Mutating a helical minibinder against a bacterial activating protein

The starting design was a 70-residue minibinder whose three helices sat against a patch of loops on the bacterial anaerobic ribonucleoside-triphosphate reductase-activating protein. Binding was never measured; every structure and outcome here is a computed prediction.

Target sequence: MDLGILDSTTLRIAGAVSESIVDGPGIRYTIFTQGCLLHCKECHNPQSQPLDGGIEVSLRVLYNEIKENPLIKGVTYSGGEPFLQVKPLIILSKILKEQNYSLWSYSGYTFDKLAKNPQTLELLKLLDVIVDGPFVDTLKSYEIDFRGSTNQRIIDVQRSLQSNTVVKLAGYR

Starting binder sequence: SYLEEFLRAVELAKALIRELQFKGAPMSIIIYAYEELRKIVKEARSGSASFEEALRRAEELIRFIREALQ

This is the structural model for those sequences.
């Protein structure tokens, strides 16, 4: 892919964490995208809900921060709803996959819904793992890995697409 | 390399912290372990600690967590 597109493409973010230990395996660069339509009760990231909040950054800035960090083996999309910004994330994700980064994403939408829409499916196909499902306060748990509530699933995206059924990632509760 | 060893130590420490959580260890111990690991990673990222120093600190943390699991 032509890397010049990184300069001309922007993503709206609430922020980023360059060395997260809590958003997937290893040490990850976590991008908190801005904007969410789900309006989850007791949302953990309410500042990420407004569609016009946060800041716009070029994909170049994000890519450079990821590339320059020798600790980073993977990138996680989180924040509001990453799948509201599929076009810039597809561009970034293709480049990151070409360089062998692991890609995880959270989404308030289910895997099944994302797989049915061609545009969200294109981004989904680039992920190794998706943690799907909205945060549900009445199902809140502190005893489950990488999830805020028990309705959320850690899904092996590639195996799920290959088998046409949801396959959860092994080794997590 | 020390970087590769450090990254493996971070993964092990994270797994042990999850085990503390699963076994219901005191929250003060869980919070300490996460905060110490985060500090170690930040110092390695910024260059204020070498990867060799970061590895030694991660190994000390791993020992602390293993003792807490017993």
């Amino acid at each position: 892919m032509d890397l010049g597109i990184l300069d001309s493409t922007t993503l709206r973010i609430a922020g980023a964490v360059s060395e997260s230990i809590v958003d997937g395996p290893g040490i990850r660069y976590t991008i908190f995208t801005q904007g969410c339509l789900l309006h989850c009760k007791e949302c953990h990231n309410p500042q990420s809900q407004p569609l016009d909040g946060g800041i716009e950054v070029s994909l170049r800035v994000l890519y450079n921060e990821i590339k320059e960090n020798p600790l980073i083996k993977g990138v996680t999309y989180s924040g509001g709803e990453p799948f509201l910004q599929v076009k810039p994330l597809i561009i970034l994700s293709k480049i990151l996959k070409e360089q062998n980064y692991s890609l995880w994403s959270y989404s308030g939408y289910t895997f099944d819904k994302l797989a049915k829409n061609p545009q969200t499916l294109e981004l989904l196909k680039l992920l190794d793992v998706i943690v799907d499902g909205p945060f549900v306060d009445t199902l809140k748990s502190y005893e489950i890995d990488f999830r805020g509530s028990t309705n959320q699933r850690i899904i092996d995206v590639q195996r799920s697409l290959q088998s046409n059924t949801v396959v959860k990632l092994a080794g997590y509760r | 390399s020390y970087l590769e060893e450090f990254l493996r130590a971070v993964e092990l420490a994270k797994a042990l912290i999850r085990e503390l959580q699963f076994k219901g260890a005191p929250m003060s111990i869980i919070i300490y372990a996460y905060e110490e690991l985060r500090k170690i990673v930040k110092e390695a990222r910024s260059g204020s600690a070498s990867f060799e120093e970061a590895l030694r600190r991660a190994e000390e943390l791993i020992r602390f967590i293993r003792e807490a699991l017993q």

The binder's first helix ran from target Leu71, past the loop spanning target Ile21 to Ile27, to target Asp145 and Arg173. The second helix also lay against that loop and Leu71, while the third touched Leu71 through binder Phe51. Each design was made from the parent sequence, meaning the best one so far, and compared with it.

The first design carried p.Arg18Gln in helix 1, where the arginine had rested against target Asp145 and formed a salt bridge with it. Following this mutation, the target was predicted to be bound less well than by the parent sequence. The variant could not be placed reliably, so the glutamine's contacts were unknown. Glutamine is shorter and uncharged, which made loss of the charge pair a likely cause.

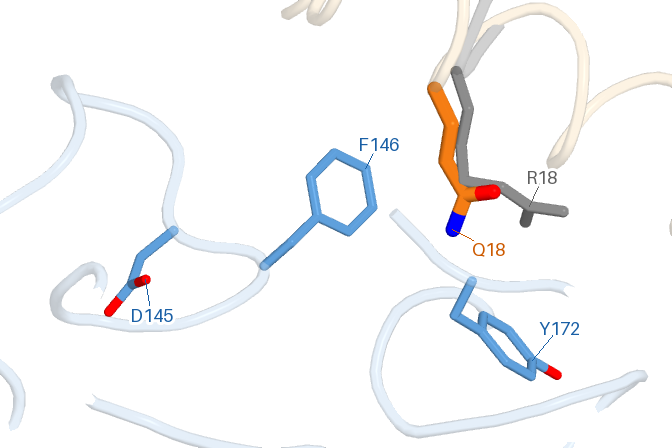
The p.Arg18Gln site, with the old side chain in gray, the new one in orange, and target Asp145, Phe146 and Tyr172 in blue. In every panel, a dashed line is a polar contact in that particular model; the text goes by what most predictions agree on, which may be fewer bonds.

One turn along the helix, p.Phe22Glu replaced a ring that had lain against target Arg173. This seemed to hurt predicted binding badly, and no dependable arrangement of the complex emerged. A glutamate might be expected to pair with arginine, but arginine's flat guanidinium group also stacks well on aromatic rings, and that packing was probably worth more here.

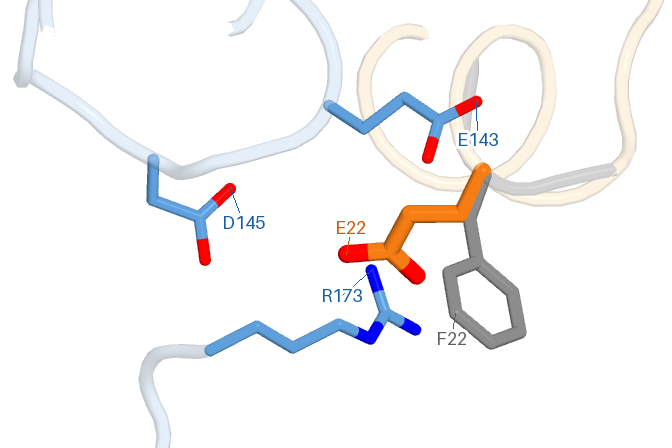
The p.Phe22Glu variant laid onto the parent's pose, with target Glu143, Asp145 and Arg173.

The double mutation p.Arg18His/p.Phe22Asp changed the binder's partners for both target Asp145 and Arg173. Checked in silico, it looked like a large downgrade. The binder had no trustworthy placement, plausibly because mostly neutral histidine is a poor salt-bridge partner and aspartate offers no ring. The damage could not be apportioned between them.

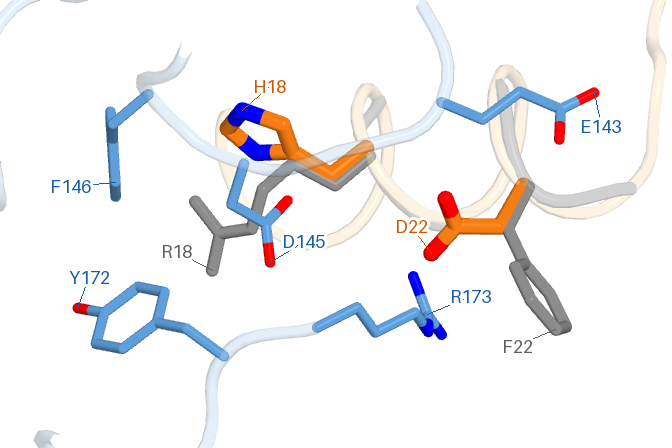
The p.Arg18His/p.Phe22Asp variant laid onto the parent's pose, with target Glu143, Asp145, Phe146, Tyr172 and Arg173.

In helix 2, p.Val41Ile altered a valine that had touched target Glu19 and Ile27. The mutation was a predicted gain for binding, and this design became the parent sequence. Isoleucine kept the same partners, and binder Arg38 now leaned on target Ile21. The extra carbon probably filled the space more snugly while preserving valine's branched, nonpolar character.

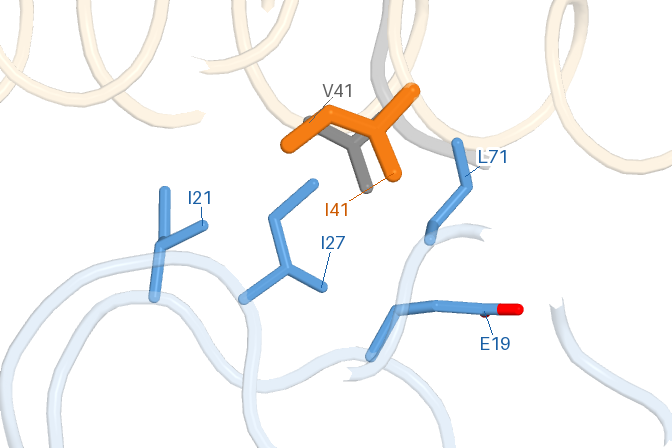
The p.Val41Ile site with target Glu19, Ile21, Ile27 and Leu71.

The mutation p.Lys14Met replaced a helix 1 lysine that had packed against target Ile21 and hydrogen-bonded to the backbone of target Ile21, Gly24 and Gly26. Its computed effect on binding was negative. Methionine still touched Ile21 but made none of those bonds, and binder Glu11 lost its own bond to target Gly26. The loop's backbone apparently needed a hydrogen-bond donor, which methionine lacks despite its similar length.

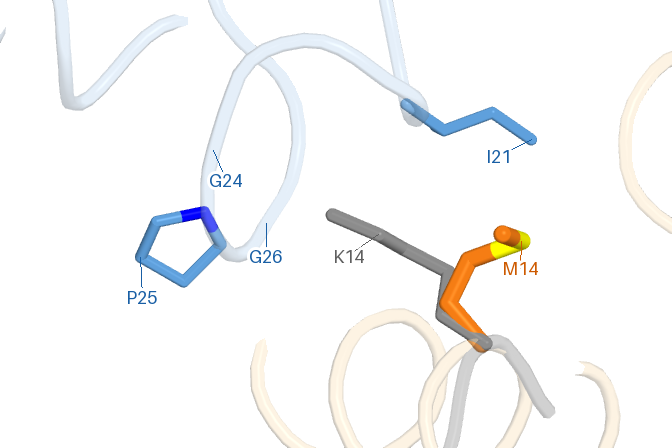
The p.Lys14Met site with target Ile21, Gly24, Pro25 and Gly26.

Next, p.Phe22Glu recurred, now alongside binder Ile41, and again removed the ring from target Arg173. Following the mutation, the target was expected to be bound far more poorly than by the parent sequence. Once more the complex could not be modelled with confidence, suggesting that the change in helix 2 could not make up for the missing ring.

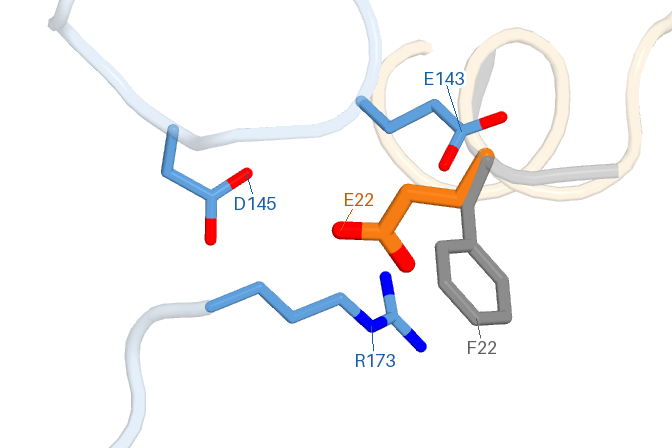
The p.Phe22Glu variant laid onto the pose of the Ile41 parent, with target Glu143, Asp145 and Arg173.

The mutation p.Ser46Asp changed a helix 2 serine that had no lasting contact with the target. It seemed not to matter for predicted binding and was not kept. Aspartate made no steady contact either, so its charge presumably sat too far from the target to count.

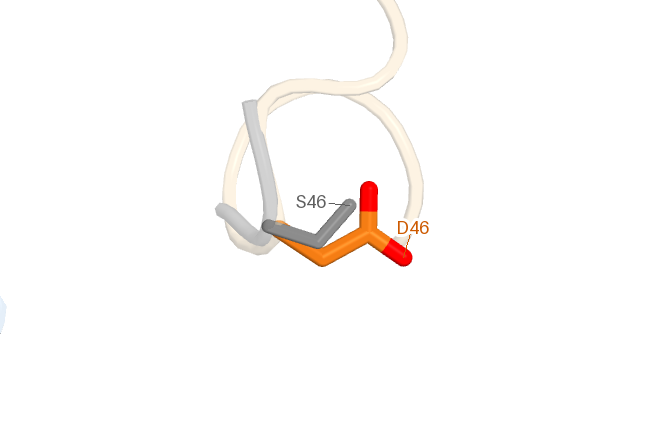
The p.Ser46Asp site, with no target residue near enough to be drawn.

In helix 1, p.Glu11Ile replaced a glutamate that had lain on target Pro25 and hydrogen-bonded to the backbone of target Gly26. In silico, it looked like a severe downgrade, with no reliable pose from which to read contacts. A stiff, branched, nonpolar side chain may have fitted poorly beside exposed backbone that had accommodated a flexible polar one.

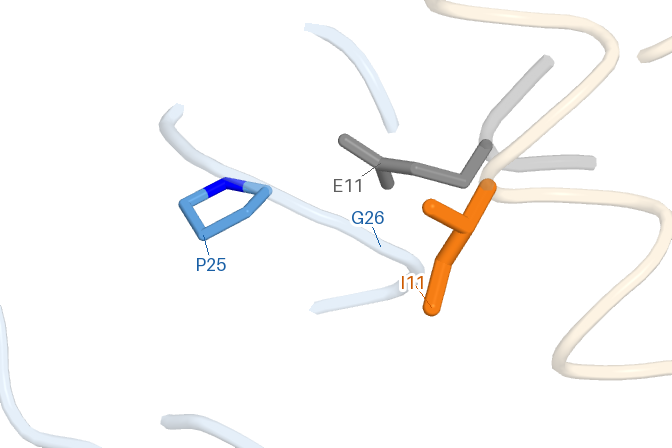
The p.Glu11Ile site with target Pro25 and Gly26.

The mutation p.Leu37Arg changed a helix 2 leucine that had nestled against target Ile21. It was a heavy loss for predicted binding, and the binder's position became uncertain. Arginine probably brought too much length, and a charge that is costly to bury, into a nonpolar contact.

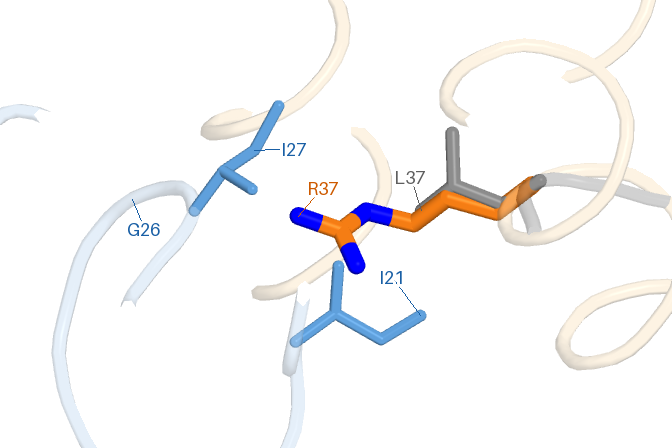
The p.Leu37Arg variant laid onto the parent's pose, with target Ile21, Gly26 and Ile27.

At the same position, p.Leu37Phe exchanged the leucine beside target Ile21 for an aromatic residue. The modelled effect on binding was strongly negative, again without a credible placement. Since a charged and a nonpolar replacement both fared badly, size and shape were the likelier common cause: each is larger than leucine, which was retained.

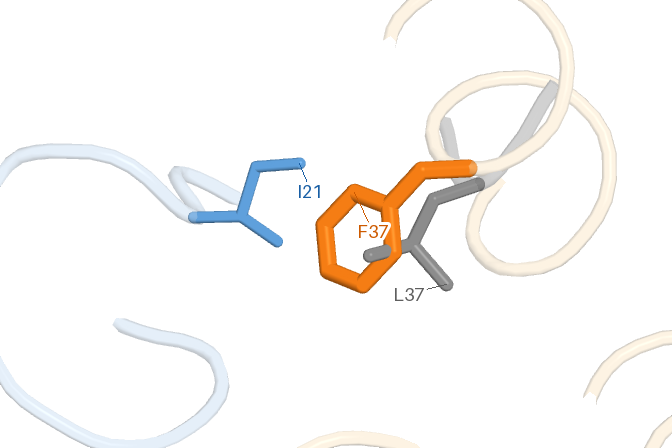
The p.Leu37Phe variant laid onto the parent's pose, with target Ile21.

The mutation p.Ile31Asn altered a helix 2 isoleucine that had made no steady contact with the target. Following it, the target was predicted to be bound better than by the parent sequence, so Asn31 was carried forward with Ile41. The asparagine had no consistent target partner either, and the contacts did not explain the gain.

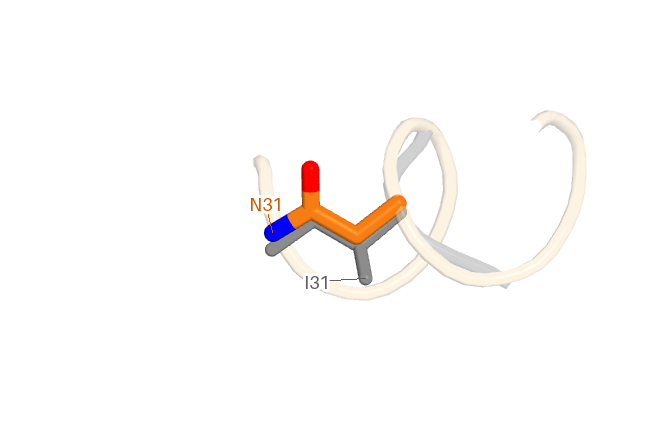
The p.Ile31Asn site, with no target residue near enough to be drawn.

The pair p.Lys14Gln/p.Arg45Ser spanned helices 1 and 2. Binder Lys14 had touched target Ile21 and bonded to the loop's backbone. Binder Arg45, in this parent, had lain against target Glu19 and Asn69 and formed a salt bridge with that glutamate. Together the mutations seemed to help predicted binding, and both entered the parent sequence.

Gln14 kept the backbone bonds to target Ile21, Gly24 and Gly26 and packed against Pro25 and Gly26 as well as Ile21. Ser45 hydrogen-bonded to target Glu19 and touched target Leu71. Binder Glu11 shifted its packing from target Pro25 to Gly26 and gave up its hydrogen bond, which was evidently dispensable here. Glutamine's amide may have satisfied the loop while fitting it more closely, but neither mutation was tried alone, so neither could take the credit.

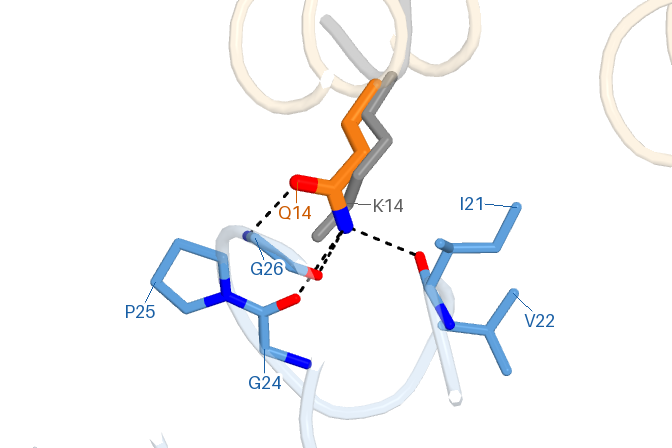
The p.Lys14Gln site with target Ile21, Val22, Gly24, Pro25 and Gly26.

The mutation p.Gln14Leu then replaced the glutamine that both packed against and hydrogen-bonded to this target loop. Checked computationally, it looked like a major downgrade. Leucine touched target Ile21 and Gly26 without any backbone bonds, and binder Arg18 lost a contact it had made with target Tyr172. The loop's polar groups were probably left covered but unpaired.

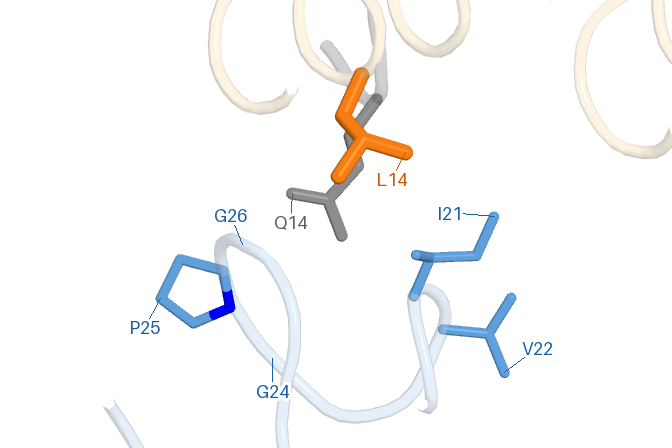
The p.Gln14Leu site with target Ile21, Val22, Gly24, Pro25 and Gly26.

In helix 2, p.Tyr34Leu changed a tyrosine that had rested on target Ile21 and Val22. It was binding-neutral in the prediction, and the parent sequence stood. Leucine held on to Ile21 but not Val22, suggesting that neither the ring nor the Val22 contact was essential.

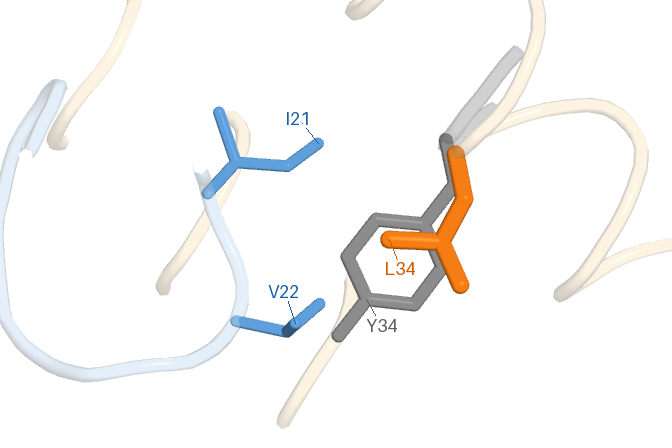
The p.Tyr34Leu site with target Ile21 and Val22.

The mutation p.Ala44Leu enlarged a helix 2 residue that had only grazed target Leu71. Its predicted effect on binding was neutral, and alanine stayed. Leucine packed against Leu71 and binder Val10 reached target Gly26, but binder Phe6 and Ser45 lost touch with Leu71, and binder Gln14 stopped packing on target Ile21. The added bulk appeared to trade old contacts for new ones.

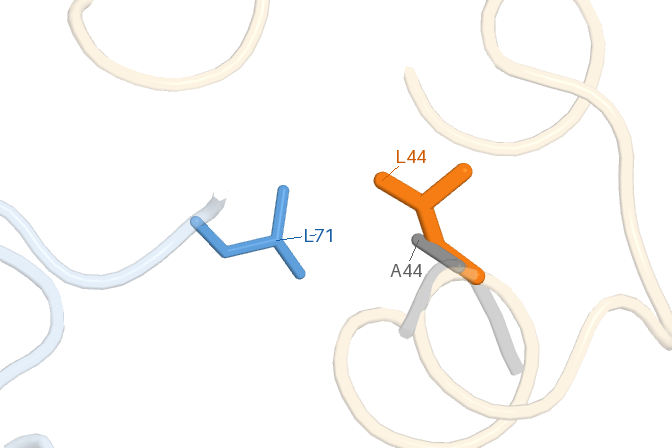
The p.Ala44Leu site with target Leu71.

With p.Gln14Met, methionine replaced the glutamine bonded to the backbone of target Ile21, Gly24 and Gly26. Following this mutation, the target was predicted to be bound much less well than by the parent sequence. Methionine kept only the packing on Ile21, and binder Arg18 again lost target Tyr172. As with the other nonpolar replacements here, the missing hydrogen bonds were the likely reason.

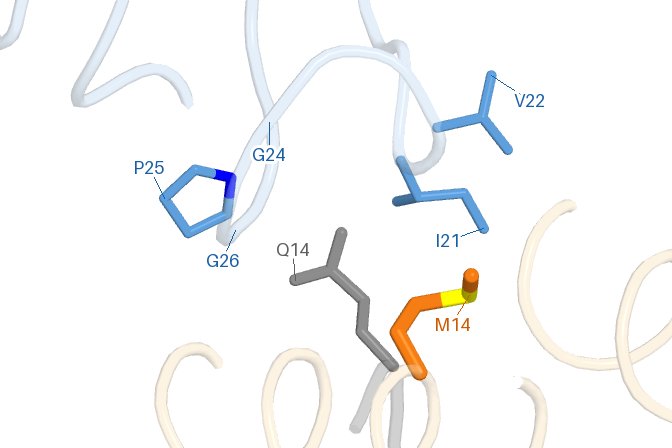
The p.Gln14Met site with target Ile21, Val22, Gly24, Pro25 and Gly26.

The best design overall carried p.Lys14Gln/p.Ile31Asn/p.Val41Ile/p.Arg45Ser. It was predicted to bind far better than the starting design, and its interface was modelled with confidence.

Final binder sequence: SYLEEFLRAVELAQALIRELQFKGAPMSIINYAYEELRKIIKEASSGSASFEEALRRAEELIRFIREALQ

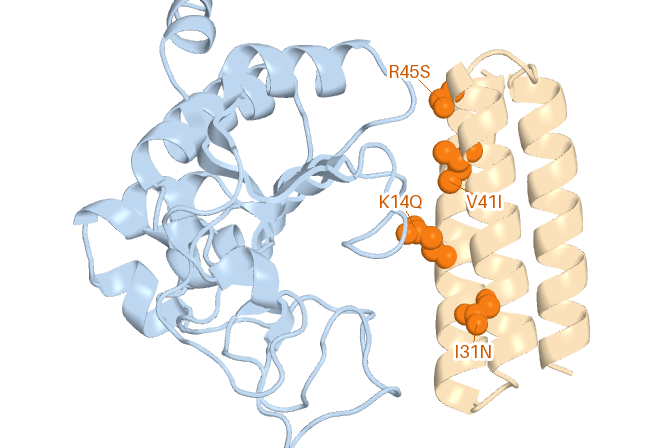
The whole final complex, with the target in pale blue, the binder in pale orange and the side chains that differ from the start as orange spheres.

For this target, the predictions favored a hydrogen-bond donor at binder position 14, glutamine or lysine, reaching the backbone of target Ile21, Gly24 and Gly26. Around it they favored closely sized nonpolar side chains, with binder Leu37 on target Ile21 and binder Ile41 on target Glu19 and Ile27. Along helix 1 they favored Glu11 beside target Gly26, a positive Arg18 paired with target Asp145, and an aromatic Phe22 against target Arg173. Binder Gln14 and Ser45 were shown to be favored only as a pair, and Asn31 for no visible reason, while positions 34, 44 and 46 each tolerated the one replacement tried.

The predictions argued against nonpolar residues at binder position 14, isoleucine at 11, loss of the charge at 18, an acid in place of the ring at 22, and side chains larger than leucine at 37.